# Side-chain replacements in a minibinder against ferredoxin:thioredoxin reductase

The starting design is a helical minibinder of 73 residues that lays its third helix, and the loop leading into it, across a bacterial ferredoxin:thioredoxin reductase. None of the binders described here has been made or assayed, so every structure and every effect on binding is computed.

Target sequence: MMPQLDMNSQEFKDELVKTEKFTDKVCESKGWVYNLNADVNEGVIMGLARHKMLFGKRFCPCFMVESDPAKEGKFKSADDRICPCKPAIEKEIPENGVCHCQIFCTPEYRAAQEA

Starting binder: SHRERLRELLREIERLMRRFRRGASDEELIREIERILREYGDLGVLPMKVKTRKEIRFELDFMEFYLRYKLSQ

Structure prediction before any mutation:
């Protein structure tokens, strides 16, 4: 059974603030915007913060983080799943306008959803 | 109401977690998770394609954590 993170701890609340600032910076640096569903966006930010607390890095919450059985303390395919993940950068946003987690999108994609 | 839907979803997740612990098949649990994503996706549960028992456990743990967080606000 995985250890449970205390969602009410000050440490988790602090990480939520840091993670929200981090995703703001991702949008700024990549030229992306947040998608329209605020609950989805909050879910992703919370998932990133949770992964930071559990695993030490903001692994994308839409991919499983799995210990590498050959290397204690390492995670299989983990580096390309650190937010903003490699699939989002290289394929999903360039091709579809939105990442599979639905939080980051192009301004053009967002405008089309608002219409 | 939105909060009532969150509580309903949390009860569904808790039920699935119990079935997981009692040995329900992966196929059965995957079908239920896919239904939940279709029915409740607007509430912020993340679309994760689950294929293995480890992935099922990972997704259920995240959904429970997220829903308890939302309901604590």
């Amino acid at each position: 059974m995985m250890p449970q993170l205390d969602m009410n701890s000050q440490e988790f609340k602090d990480e939520l603030v840091k993670t929200e600032k981090f995703t703001d910076k991702v949008c700024e640096s990549k030229g992306w915007v947040y998608n329209l569903n605020a609950d989805v966006n909050e879910g992703v930010i919370m998932g990133l913060a949770r992964h930071k607390m559990l695993f030490g890095k903001r692994f994308c919450p839409c991919f499983m983080v799995e210990s590498d059985p050959a290397k204690e303390g390492k995670f299989k395919s983990a580096d390309d799943r650190i937010c903003p993940c490699k699939p989002a950068i290289e394929k999903e946003i360039p091709e579809n306008g939105v990442c599979h987690c639905q939080i980051f999108c192009t301004p053009e994609y967002r405008a089309a959803q608002e219409a | 109401s939105h909060r009532e839907r969150l509580r309903e979803l949390l009860r569904e997740i808790e039920r699935l977690m119990r079935r997981f612990r009692r040995g329900a098949s992966d196929e059965e649990l995957i079908r239920e998770i896919e239904r939940i994503l279709r029915e409740y996706g607007d509430l912020g549960v993340l679309p994760m394609k689950v294929k293995t028992r480890k992935e099922i456990r990972f997704e259920l743990d995240f959904m429970e954590f997220y829903l308890r967080y939302k309901l604590s606000q």

The binder's loop residues Leu46 and Met48 sit against the target's Val44, Pro61, Cys62 and Met64. On helix 3, Lys54, Glu55 and Phe58 also gather around the target's Met64. Further along that helix, Phe62, Phe65, Tyr66 and Tyr69 all touch the target's Met46, with Phe65 and Tyr69 reaching over to its Met7 and Phe12. Near the binder's C-terminus, Lys70 pairs with the target's Asp39 and Glu42.

Each variant carries a single replacement and is compared with the parent sequence, meaning the best design up to that point.

## L43F

Modelled against the target, L43F comes out about level with the parent sequence. The binder's Leu43, on helix 2, only grazes the target's Asp39, and the phenylalanine makes an equally glancing contact with the target's Val40. Elsewhere, the binder's Phe58 loses the target's His51 and Val65, and its Phe62 loses the target's Pro61, at no evident net cost. Position 43 seems too peripheral for a larger hydrophobic group to bury anything useful, and leucine stays.

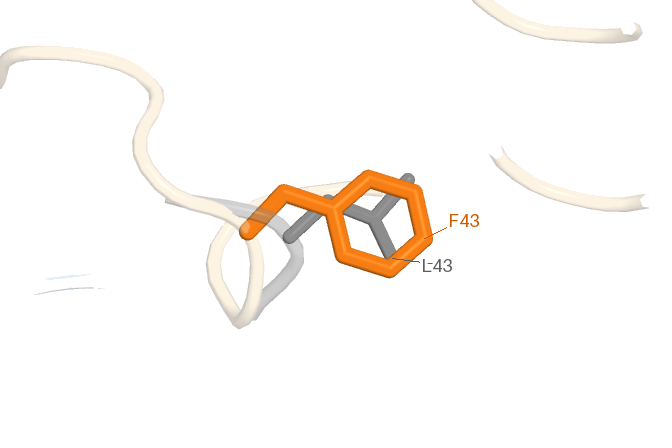
L43F, with no target residue near enough to draw; in the close-ups the old side chain is gray, the new one orange and target residues blue. These views use one predicted model apiece and draw its polar contacts as dashes; only those that persist from model to model count as bonds in the text.

## K70G

If you make K70G in this binder, predicted binding falls sharply. Lys70, at the far end of helix 3, forms salt bridges with the target's Asp39 and Glu42, two carboxylates roughly a helical turn apart. The variant cannot be placed on the target reliably, so its contacts are unknown. Glycine removes the positive charge and is also a poor helix former, and either could account for the loss. The parent keeps its lysine.

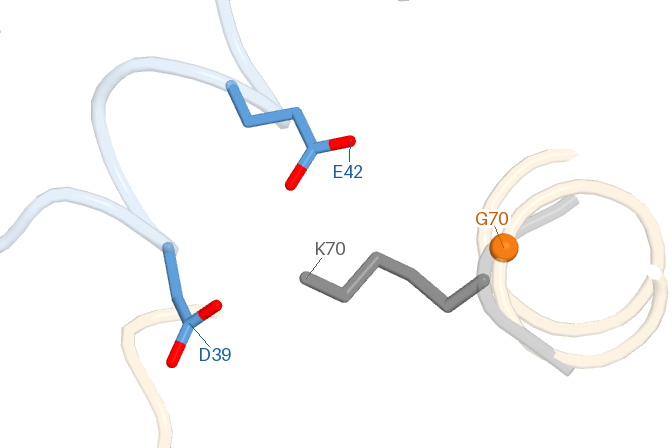
K70G laid onto the parent's pose, with the target's Asp39 and Glu42.

## K70R

With K70R present, the binder's hold on the target is expected to stay much the same. Arginine makes the same salt bridges to the target's Asp39 and Glu42. The binder's Phe58 trades the target's Val65 for Met2, and its Phe62 loses the target's Pro61. Taken with the glycine variant, this suggests that the site wants a long, positively charged side chain and cares little which one. With nothing gained, Lys70 remains.

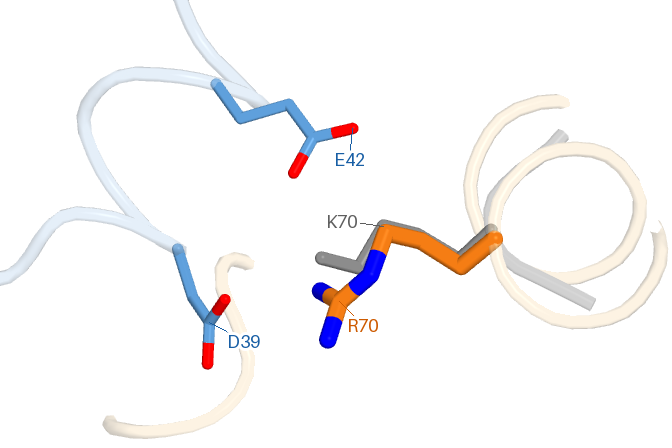
K70R beside the target's Asp39 and Glu42.

## E55V

The prediction for E55V places it below the parent sequence. The binder's Glu55, on helix 3, lies against the target's Met64, a contact that a glutamate can make with its methylene groups. One might expect valine to suit a methionine neighbor, but no dependable pose emerges. Valine is shorter, uncharged and branched at the beta carbon, so it may lose reach while also fitting the helix less well. It is not carried forward.

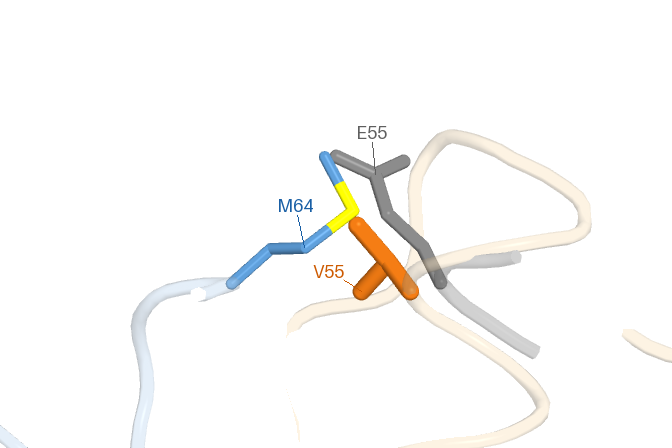
E55V next to the target's Met64.

## F62Y

Make F62Y, and computed binding goes down. The binder's Phe62, in the middle of helix 3, rests on the target's Met46, Gly47 and Pro61. Because glycine has no side chain, the ring can come close to the target helix there. The tyrosine variant has no trustworthy pose to inspect, but a reasonable guess is that the added hydroxyl makes the ring too long for this spot. The parent is unchanged.

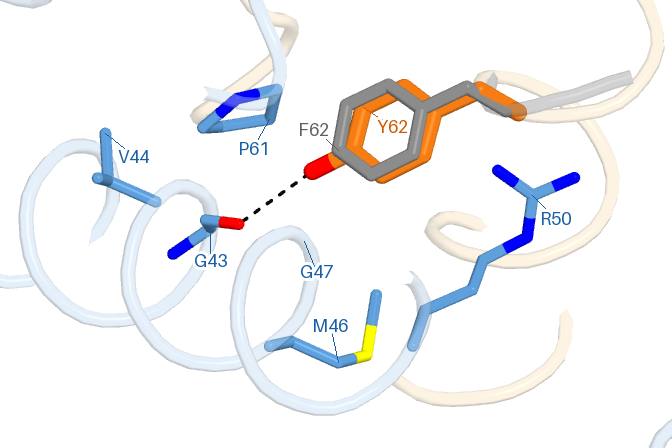
F62Y among the target's Gly43, Val44, Met46, Gly47, Arg50 and Pro61.

## M48F

With M48F in place, the modelled grip neither tightens nor loosens appreciably. Met48, in the binder's loop, touches the target's Cys62 and Met64, whereas phenylalanine keeps only Cys62. The binder's Phe62 also loses the target's Pro61. The loop position apparently accepts either a flexible or an aromatic hydrophobic group, and its own contact with Met64 looks dispensable. Methionine is retained.

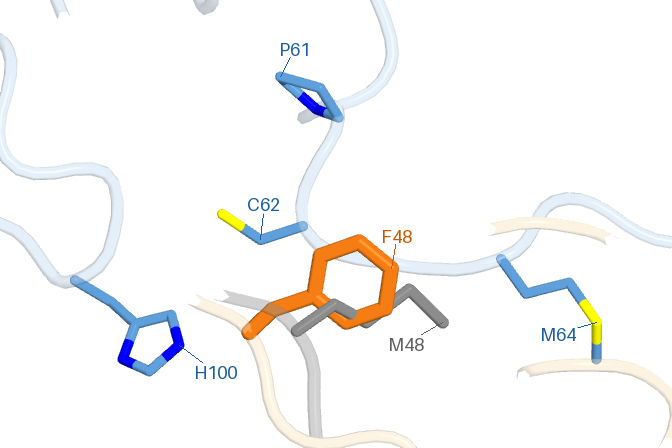
M48F with the target's Pro61, Cys62, Met64 and His100.

## F65Y

In the calculation, F65Y ranks below the parent sequence. The binder's Phe65 sits on helix 3, surrounded by the target's Leu5, Met7, Phe12, Met46 and Arg50, a largely nonpolar setting that suits a bare aromatic ring. The variant's position on the target is too uncertain to read contacts from. A hydroxyl here would probably have to shed water without finding a good partner, and might also crowd its neighbors. Phe65 stays.

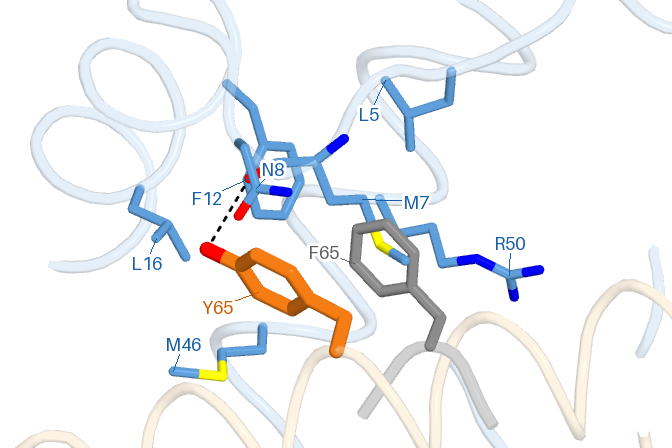
F65Y amid the target's Leu5, Met7, Phe12, Met46 and Arg50.

## Y69W

If you make Y69W, predicted binding rises substantially. Tyr69, one turn further along the binder's helix 3, contacts the target's Met7, Phe12, Leu16, Glu42 and Met46. Tryptophan keeps all of these except Phe12 and adds no new partner, so the identity of the neighbors does not explain the gain. My inference is that the broad indole covers the methionines and leucine more fully than a phenol does. This variant becomes the parent sequence.

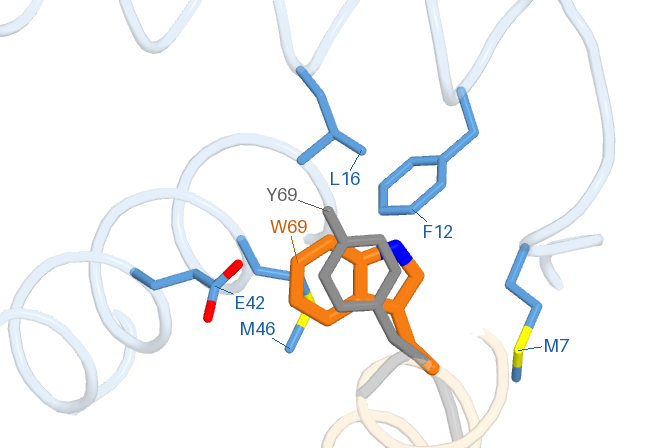
Y69W against the target's Met7, Phe12, Leu16, Glu42 and Met46.

## E55D

Once E55D is introduced, the binder's expected hold loosens greatly. Where the binder's Glu55 rests against the target's Met64, aspartate hardly reaches it. The charge is the same, so a carboxylate alone is not enough. Losing a methylene shortens the nonpolar stem and puts a weaker helix former in the helix, and aspartate shares both drawbacks with valine. Glutamate is kept.

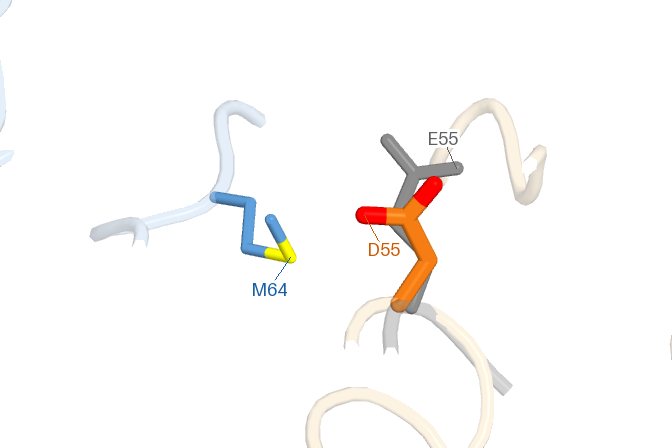
E55D beside the target's Met64.

## E55R

The model puts E55R far below the parent sequence. Arginine gives up the glutamate's packing on the target's Met64 and instead hydrogen bonds to the backbone of the target's Cys62. Other contacts go too: the binder's Asp42 loses its backbone hydrogen bond with the target's Asn37, and the binder's Leu46 and Met48 come away from the target's Gly43 and Met64, respectively.

So length alone is not enough either, and the new hydrogen bond does not appear to pay for the disturbed seating. Glu55 stays, perhaps favored for its particular combination of reach and charge.

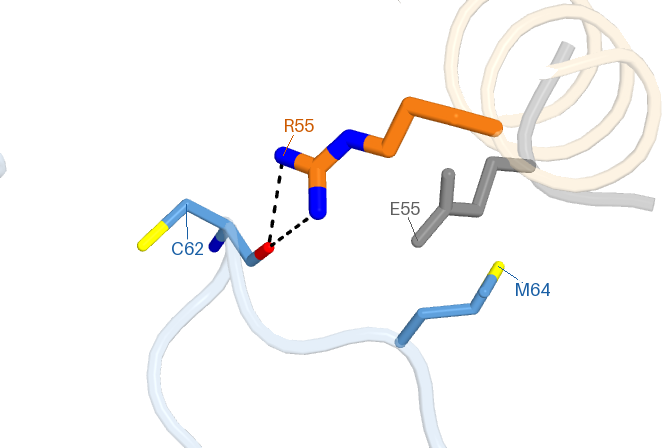
E55R with the target's Cys62 and Met64.

## D61Q

Put D61Q into this binder and computed binding drops steeply. The binder's Asp61, on helix 3, only brushes the target's Arg50, and the glutamine variant settles into no reliable pose. So light a contact does not account for so large an effect. The negative charge may attract that arginine at a distance, or help organize the binder itself, but this variant cannot tell us. The replacement is dropped.

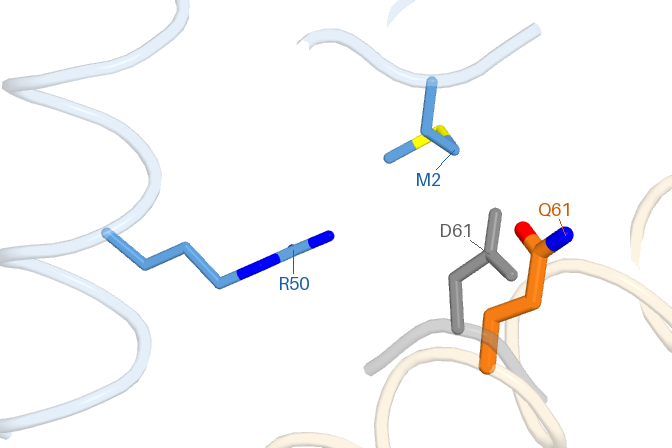
D61Q near the target's Met2 and Arg50.

## F58Q

With F58Q, the predicted hold is much weaker. In the current parent, Phe58 on helix 3 gathers the target's Met2, His51, Phe55, Met64 and Val65 around its ring. Glutamine retains only Met2 and Met64. The binder's Tyr66 picks up a hydrogen bond to the backbone of the target's Asp39, which does not rescue the variant. A slim polar side chain presumably cannot fill this aromatic and hydrophobic site, and Phe58 remains.

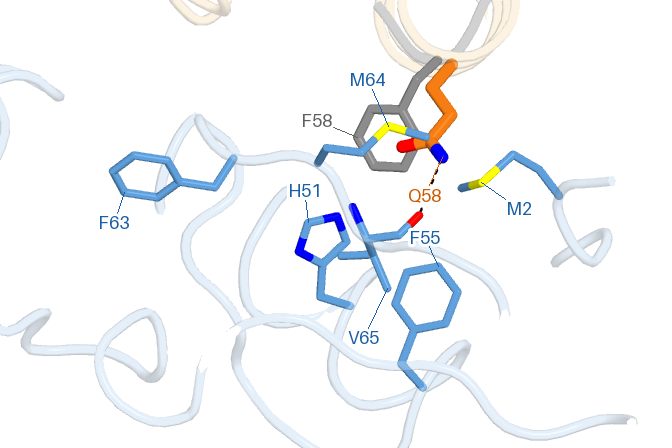
F58Q with the target's Met2, His51, Phe55, Phe63, Met64 and Val65.

## F62W

F62W is computed to fall well short of the parent sequence. The binder's Phe62 now contacts the target's Met46, Gly47 and Arg50, and tryptophan keeps Met46 and Arg50 but loses Gly47. The binder's Asp61 gains the target's Met2, while its Leu46 loses the target's Gly43. As with tyrosine, the likely trouble is size, with a larger ring keeping the two helices from seating well. Tryptophan is not adopted here.

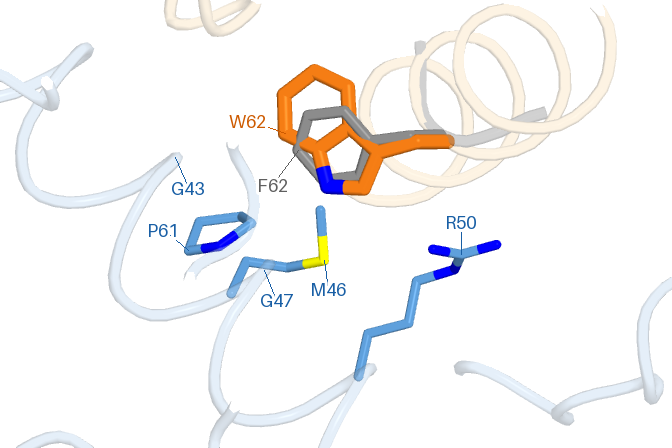
F62W over the target's Gly43, Met46, Gly47, Arg50 and Pro61.

## F62H

If you make F62H, modelled binding goes up. Of the phenylalanine's partners on the target, Met46, Gly47 and Arg50, histidine keeps only Arg50. Meanwhile the binder's Pro47 comes to rest on the target's Cys62, and its Asp61 on the target's Met2. That last contact also appears with tryptophan, so it can hardly explain the gain alone.

Both larger rings do worse than phenylalanine and the smaller one does better, which suggests that space is limited and that a compact ring lets neighboring parts of the binder settle. This variant, carrying Trp69 and His62, becomes the parent sequence.

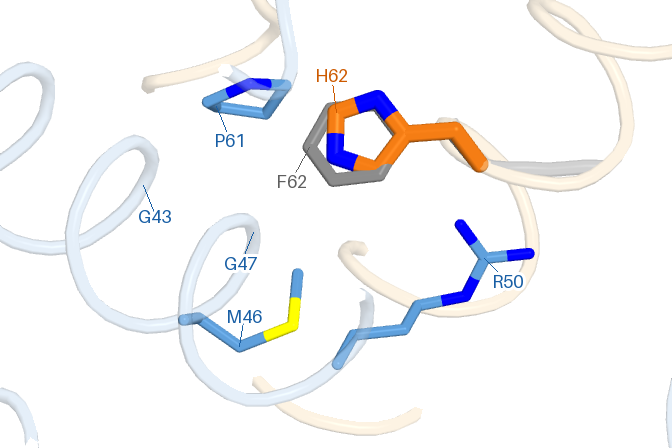
F62H facing the target's Gly43, Met46, Gly47, Arg50 and Pro61.

## F58L

With F58L present, the binder's grip is predicted to slacken considerably. The binder's Phe58 touches the target's His51, Phe55, Met64 and Val65, whereas leucine keeps only Met64 and adds Phe63. The binder's loop shifts its contacts as well: Pro47 exchanges the target's Cys62 for Cys101, Leu46 loses the target's Gly43, and Met48 loses the target's Phe63.

Leucine and glutamine both let go of the target's His51, Phe55 and Val65. Hydrophobicity alone therefore seems insufficient, and the reach and flat face of the ring probably matter. Phenylalanine stays.

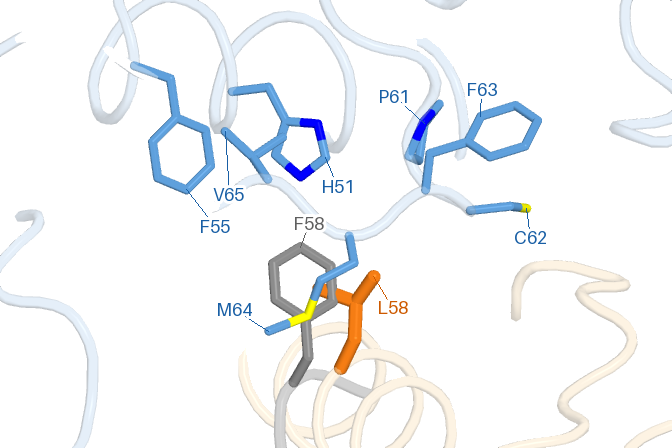
F58L with the target's His51, Phe55, Phe63, Met64 and Val65.

## I56V

The calculation places I56V far below the parent sequence. Neither isoleucine nor valine at this helix 3 position makes a persistent contact with the target, so direct contacts offer no explanation. Yet the binder's Leu46, Met48 and Asp61 lose the target's Gly43, Phe63 and Met2, respectively. Ile56 may help pack the binder's own core, where removing one methyl group could alter how the loop and helix are presented. Isoleucine is retained.

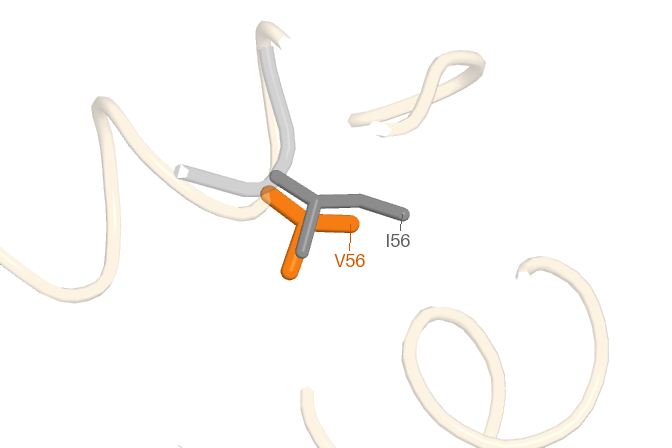
I56V, with no target residue close enough to draw.

## The resulting design

The best design overall is the starting sequence with Y69W and F62H. It is predicted to bind far better than the start, and its interface is modelled with confidence.

Final binder: SHRERLRELLREIERLMRRFRRGASDEELIREIERILREYGDLGVLPMKVKTRKEIRFELDHMEFYLRWKLSQ

Helix 3 and the loop before it still provide most of the interface. Around them, the binder's His2 hydrogen bonds to the target's Asp39, and the binder's Asp42 and Pro47 make backbone hydrogen bonds with the target's Asn37 and His100, respectively.

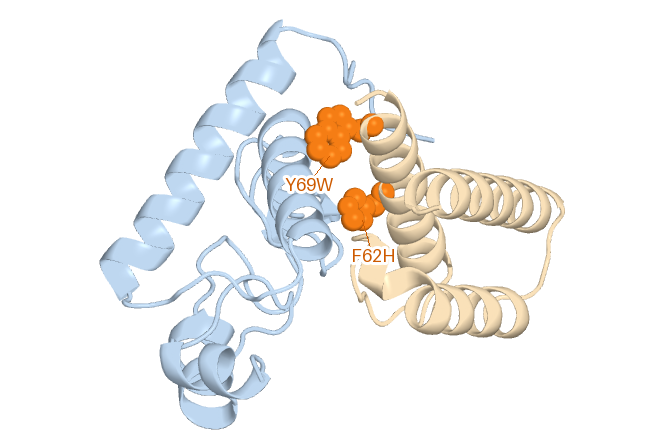
The whole final complex, with the target pale blue, the binder pale orange and the side chains that differ from the start as orange spheres.

## What this target wants from a binder

The predictions favor a helix bearing rings matched in size to their sites. At binder position 58 they favor phenylalanine, reaching the target's His51, Phe55, Met64 and Val65. Position 62 does best with a compact histidine beside the target's Arg50. Position 65 prefers phenylalanine to tyrosine in the nonpolar patch around the target's Leu5, Met7, Phe12 and Met46, and position 69 rewards tryptophan over the target's Met7, Leu16 and Met46.

Among the binder's charged residues, they favor lysine or arginine at 70 for the target's Asp39 and Glu42, glutamate at 55 against the target's Met64, and aspartate at 61. Binder positions 43 and 48 each accept phenylalanine without benefit.

On the binder, the computed results argue against enlarging the ring at 62, adding a hydroxyl at 65, giving up the ring at 58, putting glycine at 70 or glutamine at 61, and exchanging Glu55 for valine, aspartate or arginine. They also favor leaving Ile56 intact, even though it has no lasting contact with the target.